# Substitutions in a nanobody directed at a DUF4139 protein

The target is a DUF4139 domain-containing protein from Chloroflexota, and the sequence used may represent only one of its domains. The site lies mainly on β-strands, with a small contribution from a loop. The binder is a nanobody (VHH) of 117 residues.

Target sequence: MGDKRRIHYGYKIEIENLRDTPQTIFVRDHIPVPRDEQIKVKLEASEPKPSEQSNLNQLEWKMTINANSKQTIKYEFSVEHPRVMDVVGLP

Starting nanobody: EVQLVESGGGLVQPGGSLRLSCVGSGRLSDYLFLGWYRQAPGQEPEFLARINFNGDTDYADSVKGRFTISRDLAKSTVYLQMDYLKPEDTAVYYCNARGVLGDGEAWGQGTQVTVSS

Predicted structure:
Amino acid sequence: MGDKRRIHYGYKIEIENLRDTPQTIFVRDHIPVPRDEQIKVKLEASEPKPSEQSNLNQLEWKMTINANSKQTIKYEFSVEHPRVMDVVGLP
Amino acid sequence: EVQLVESGGGLVQPGGSLRLSCVGSGRLSDYLFLGWYRQAPGQEPEFLARINFNGDTDYADSVKGRFTISRDLAKSTVYLQMDYLKPEDTAVYYCNARGVLGDGEAWGQGTQVTVSS
Repeated sequence: MGDKRRIHYGYKIEIENLRDTPQTIFVRDHIPVPRDEQIKVKLEASEPKPSEQSNLNQLEWKMTINANSKQTIKYEFSVEHPRVMDVVGLP
Repeated sequence: EVQLVESGGGLVQPGGSLRLSCVGSGRLSDYLFLGWYRQAPGQEPEFLARINFNGDTDYADSVKGRFTISRDLAKSTVYLQMDYLKPEDTAVYYCNARGVLGDGEAWGQGTQVTVSS
């Protein structure tokens, strides 16, 4: 149906291990929680995939980063809403 | 910011096909989204197709099943295969690269596609 608008948001998280040994870490972020049943928020893609996504749209990645190395997380979510709706609180 | 150059536009008969190319001056893999838009005179720009960093594709309903976005990151190129072209597909076609939220978008200068008998 053409009465909806869908917006795609992309994020990149860069993490660098400055130590001489591998490090295991947890990285957390979140995506919006809709406050109206007509608003839909979906995690479209994540590389790597999150270890967990909660019901409140919290994202968690468990990662092991080699000594003196860097890792990148990329993820995308979309927000779909009726065109006539004025949505606030988006990024 | 990457510079984008579209090519492959032209005049084609209804029902025909064209393949558009968009070459970037830098690494397109640095961007989260690559896409195609079009604009006909007197109209708002129209989203057509998008390919994300993961290779997932998304299409506007108006072109789904007829248009295919693809990429060759080694050649810094994104493509739009357009099949079963109709007169209403006549427009200037633009490729686009978009990074992290808050960064600007890179746009090409466009390539004209004209579908006419």

Residues are numbered sequentially along each chain, not by an antibody numbering scheme. All structures and binding changes come from computational modelling, and none is measured. Each design is compared with its parent, the best design up to that point. Substitutions are always in the binder.

## CDR2 and the rim of the site

The first design combines N52E and N54G in CDR2. In the parent, N52 hydrogen-bonds to target E76, while N54 only grazes target A45 and E47. In this variant, predicted recognition of the target is far poorer than in the parent, and no reliable binding pose emerges. Glutamate would replace a hydrogen-bond donor with a like charge facing E76, although added flexibility from the glycine may also contribute.

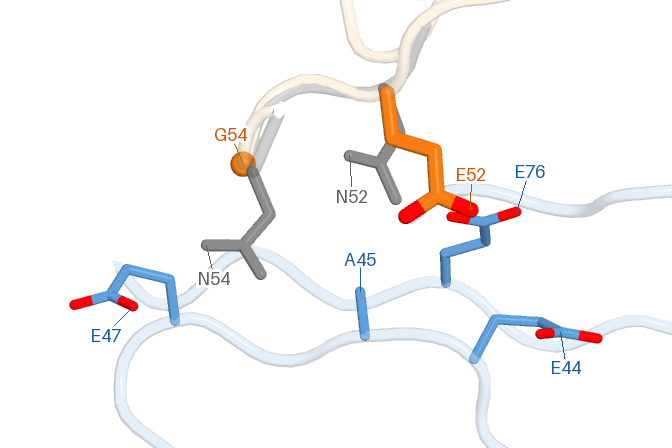
N52E and N54G near target E44, A45, E47 and E76, with the variant laid onto the parent's pose; old side chains are gray, new ones orange and target residues blue. The close-ups each come from a single predicted structure, whose polar contacts are dashed; the text goes by what most predictions agree on, which may be fewer bonds.

S29H changes a CDR1 serine that just reaches target K74. It renders the binder less potent in the prediction, and the complex cannot be modelled with confidence. The larger ring may fit poorly here, but so marginal an original contact explains little.

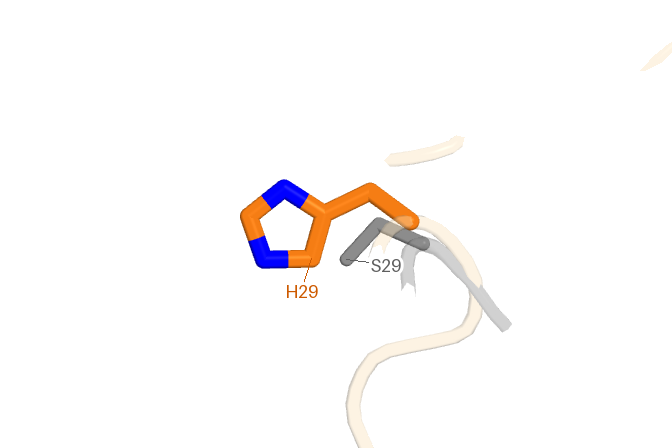
Close-up of S29H, with no target residue near enough to be drawn.

## The strands around target H8 and E76

R98T replaces the CDR3 arginine that hydrogen-bonds to the backbone of target H8. If this substitution is made, the binder is expected to bind far worse, and it has no dependable pose. Threonine is probably too short to reach the backbone that arginine engages.

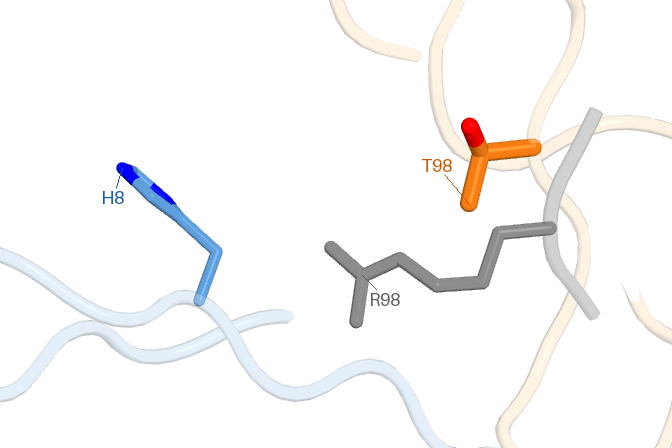
R98T beside target H8.

F53E and D56I are made together in CDR2. F53 rests against target A45, S46, E47, K74 and Y75, whereas D56 only brushes target E44 and A45. The pair appears to strongly disfavor binding in the model, leaving the pose uncertain. A plausible cause is the exchange of a broad aromatic surface for a carboxylate near target E47, though D56I is not tested separately.

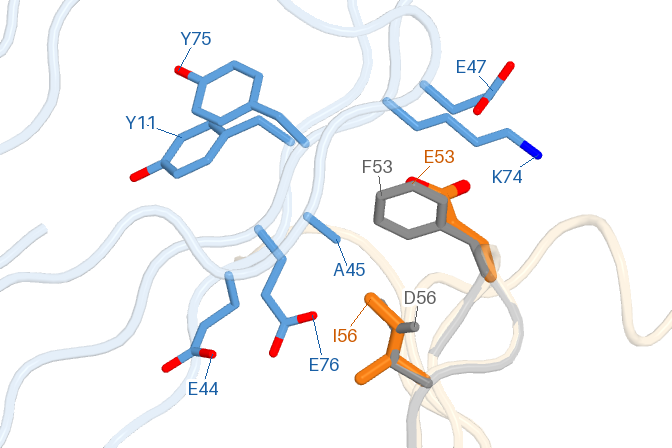
F53E and D56I near target E44, A45, E47, K74 and Y75, with the variant laid onto the parent's pose.

The next design pairs R50S with L101D. R50 in CDR2 lies against target H8 and hydrogen-bonds to it, and L101 in CDR3 contacts target P91. Computed recognition is far poorer than in the parent, with no well-defined pose. Serine lacks the reach of arginine, and aspartate is a poor partner for a nonpolar proline ring, so either could be responsible.

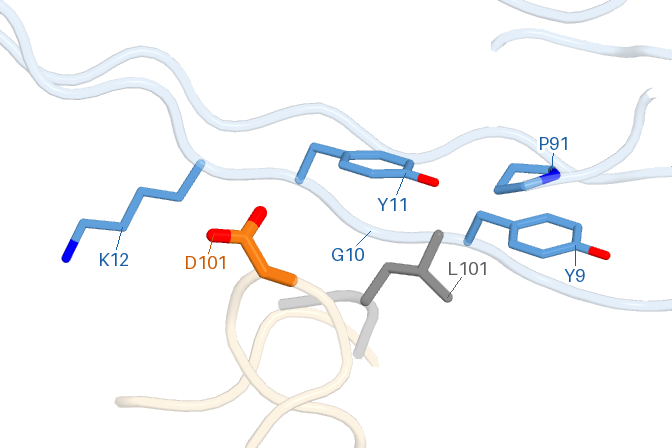
L101D with target Y9, G10, Y11, K12 and P91.

F33I alters a CDR1 ring that covers target H8, Y9, G10 and E76. It leaves the binder about as potent as the parent in the prediction, and the parent is retained. I33 keeps these contacts except for G10. Binder F47 now touches target H8, and binder R50 gives up its hydrogen bond to H8 while gaining packing and a salt bridge with target E76. A smaller hydrophobic residue seems to suffice, perhaps because its neighbors compensate.

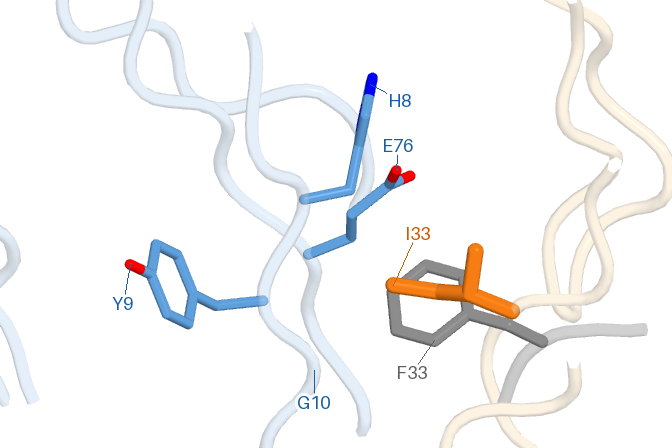
F33I against target H8, Y9, G10 and E76.

R50K and D58N both affect binder residues that hydrogen-bond to target H8; D58 also forms a salt bridge with target R6. With both substitutions, the binder is expected to bind far worse, and no convincing pose is found. Although each looks conservative, lysine lacks the flat, multidirectional donor group of arginine, and asparagine lacks the charge of aspartate. Their shares of the loss are unknown.

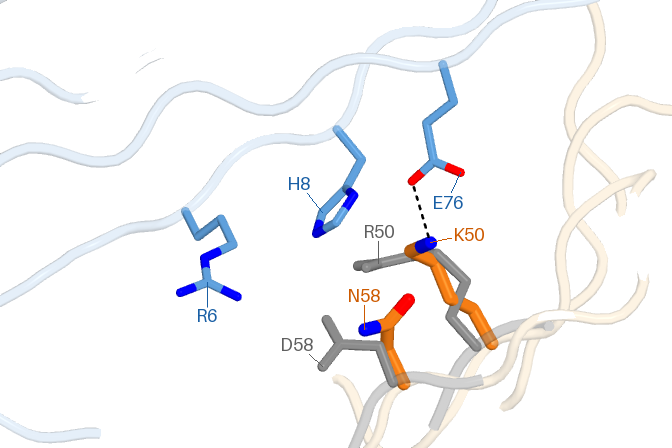
R50K and D58N near target R6, H8 and E76.

F33K and R50T replace the ring spanning target H8 to G10 and the arginine bonded to H8. Taken together, they appear roughly binding-neutral in the model, and neither is carried forward. The nanobody adopts a different pose, in which K33 only skims target H8 and E44 and T50 has no persistent target contact. The result therefore says little about whether the original arrangement tolerates these residues.

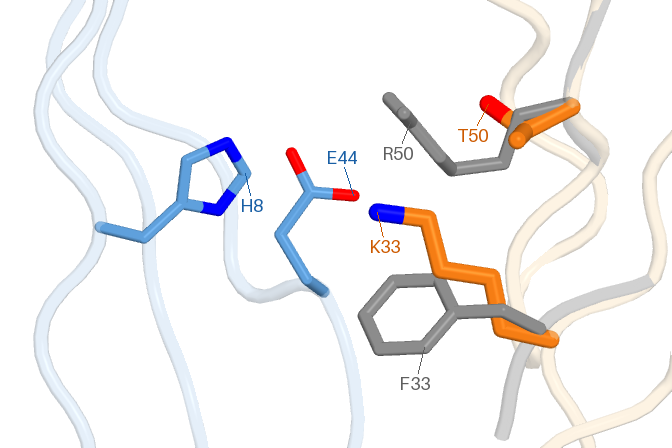
F33K and R50T near target H8 and E44, with the parent laid onto the new pose.

D56S is combined with R98Q. D56 lies at the fringe of the interface by target E44 and A45, and R98 bonds to the backbone of target H8. Predicted recognition is far poorer than in the parent, and the pose is unresolved. Since R98T alone has a similar effect, loss of the long, charged arginine is the likelier cause, though D56S may contribute.

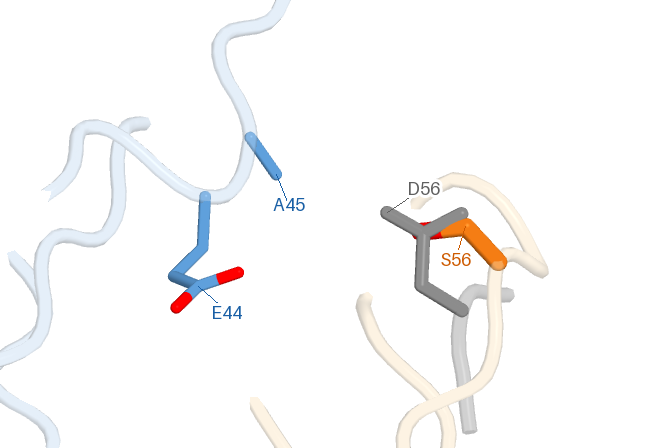
D56S beside target E44 and A45.

## CDR3 and the surface around target Y11

L32E in CDR1 accompanies V100W in CDR3. L32 sits against target G10, Y11 and K74, and V100 against target K12. The pair renders the binder less potent in the prediction, without a trustworthy pose. Glutamate may be costly to bury in place of leucine, even near a lysine, and tryptophan may be too bulky for position 100.

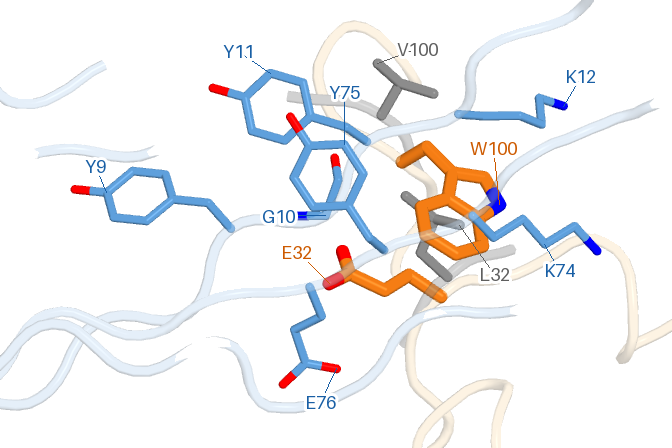
L32E and V100W near target G10, Y11, K12 and K74.

V100S and L101P change adjacent CDR3 residues that contact target K12 and P91, respectively. If both are made, the binder is expected to bind better, and this design becomes the parent. S100 hydrogen-bonds to the backbone of target K12 and P101 packs against target Y11, while the salt bridge from binder D58 to target R6 disappears. Serine plausibly satisfies an exposed backbone group, and proline may stiffen the loop while offering a nonpolar ring to the tyrosine. Neither can be credited alone.

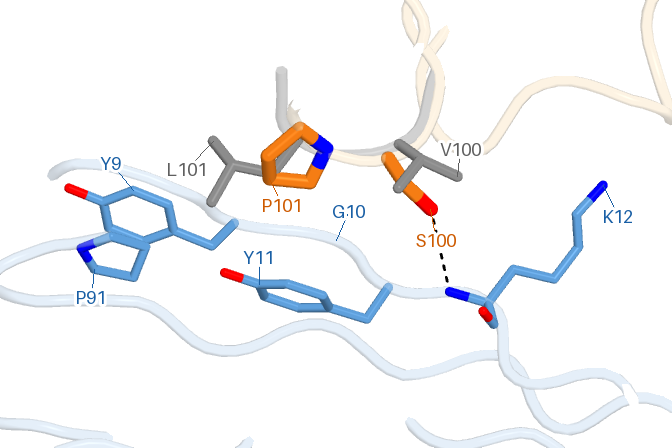
V100S and L101P with target Y9, G10, Y11, K12 and P91.

E105Q removes a charge from a CDR3 position that has no stable contact with the target. Taken on its own, it appears to favor binding in the model, and it joins V100S and L101P in the parent. Q105 also stays clear of the target. However, binder S100 now hydrogen-bonds to the backbone of target G10 and touches Y11, and binder P101 reaches target P91. Binder D61 loses a contact with target M1. The effect is presumably indirect, perhaps through a shift in how CDR3 sits.

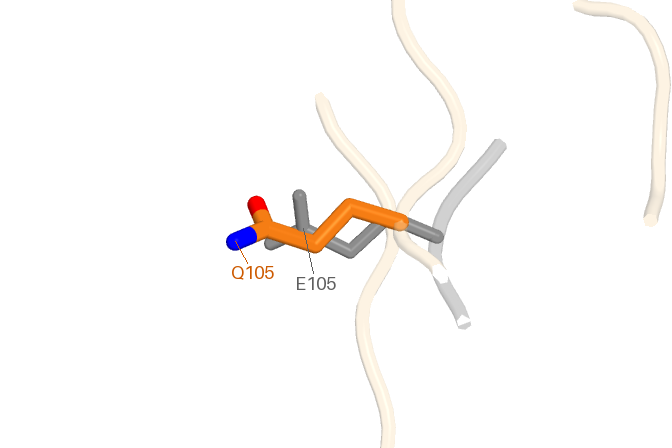
Close-up of E105Q, with no target residue within drawing range.

## Aromatic contacts and their neighbors

F33R puts a long cationic side chain in place of the ring over target H8, Y9, G10 and E76. In this variant, computed recognition is far poorer than in the parent, and no credible pose is obtained. Any attraction to E76 apparently fails to replace the nonpolar packing. This is consistent with the earlier lysine, which is seen only in a different pose.

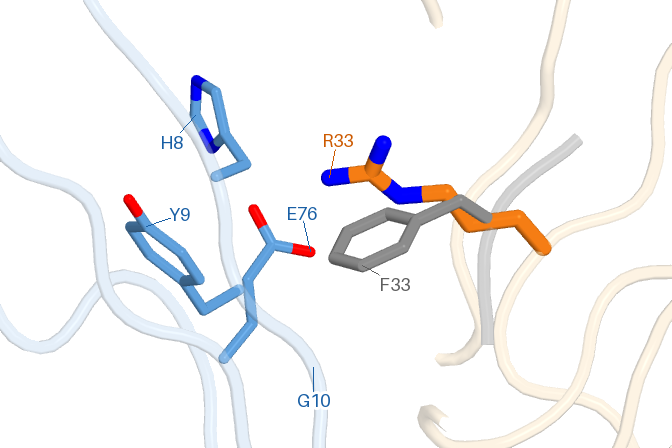
F33R near target H8, Y9, G10 and E76.

F33Y adds just a hydroxyl to the same ring. It renders the binder far less potent in the prediction. Y33 packs against target G10 and E76 and hydrogen-bonds to both, at G10 through the backbone. The backbone of binder S29 also bonds to target K74, and binder N54 settles against target A45. However, Y33 no longer covers target H8 or Y9, and binder R50 and R98 both lose their hold on H8. The hydroxyl seems to draw the interface away from H8, at a cost the new bonds do not repay.

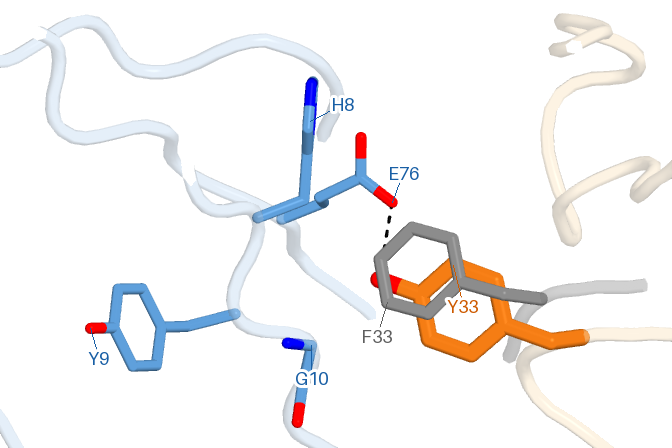
F33Y with target H8, Y9, G10 and E76.

N52D and F53V alter the asparagine bonded to target E76 and the ring lying across target A45 to E47 and K74 to E76. With both in place, the binder is expected to bind far worse, and its placement is uncertain. Aspartate, like glutamate earlier, would probably repel E76, and valine would cover much less surface than phenylalanine. Either could account for the loss.

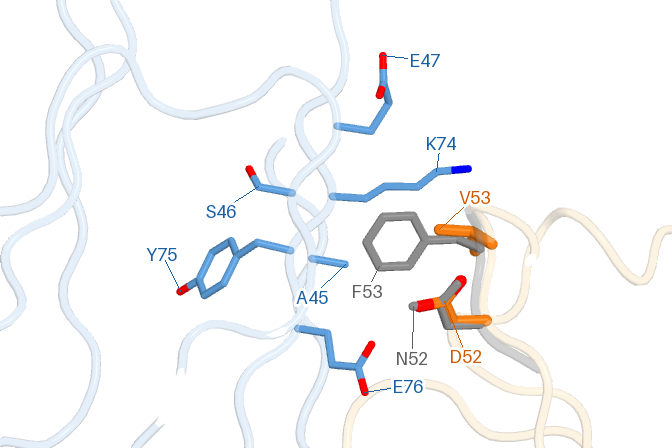
N52D and F53V near target A45, S46, E47, K74, Y75 and E76, with the variant laid onto the parent's pose.

S29R is paired with S100Y. S29 makes only glancing contact with target K74, while S100 bonds to the backbone of target G10 and touches Y11. Together, the substitutions appear to disfavor binding in the model. R29 still only grazes K74. Y100 spreads over target G10, Y11, K12 and K74 but lacks the backbone hydrogen bond. Binder L32 loses target Y11 and K74, and binder F33 loses target Y9. The tyrosine may crowd out CDR1, although enlarging position 29 is also unfavorable in S29H.

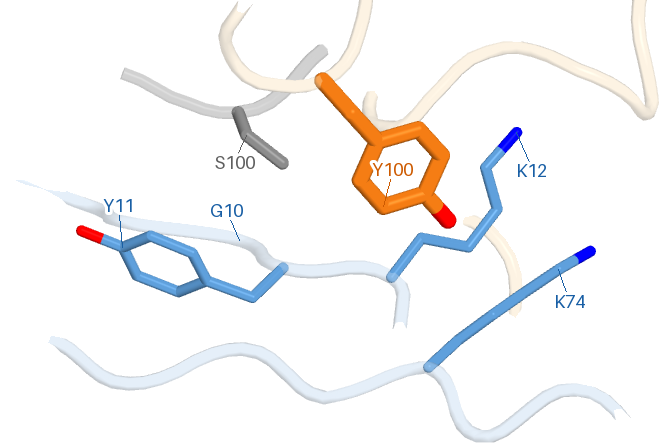
S100Y against target G10, Y11, K12 and K74.

## The interface as a whole

The best design carries V100S, L101P and E105Q. It is predicted to bind far better than the starting nanobody, with moderate confidence in the modelled interface.

Its sequence: EVQLVESGGGLVQPGGSLRLSCVGSGRLSDYLFLGWYRQAPGQEPEFLARINFNGDTDYADSVKGRFTISRDLAKSTVYLQMDYLKPEDTAVYYCNARGSPGDGQAWGQGTQVTVSS

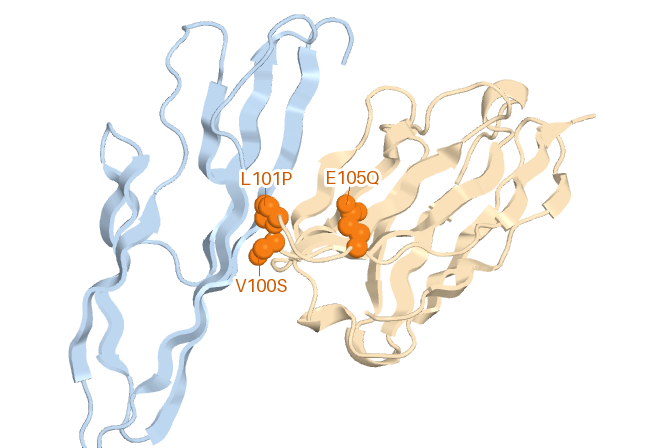
The whole complex, with the target pale blue, the binder pale orange and the side chains that differ from the start shown as orange spheres.

The predictions favor a binder that follows the target strand from H8 to Y11 with both nonpolar packing and backbone hydrogen bonds. At target H8, they favor binder R98 bonded to the backbone, with R50 alongside. They favor nonpolar residues in CDR1: leucine at 32, and phenylalanine or, in the starting background, isoleucine at 33. In CDR2, they favor a neutral donor at 52 facing target E76 and a broad aromatic ring at 53. In CDR3, they favor serine at 100 paired with proline at 101, which rests on target Y9, Y11 and P91, and glutamine over glutamate at 105. The salt bridge to target R6 appears dispensable.

The clearest predicted liabilities are shortening R98 and placing arginine or tyrosine at 33, with a smaller penalty for histidine at 29. Designs with acidic residues at 32, 52, 53 or 101, or large aromatics at 100, also fare worse in the model, though that evidence comes only from paired substitutions.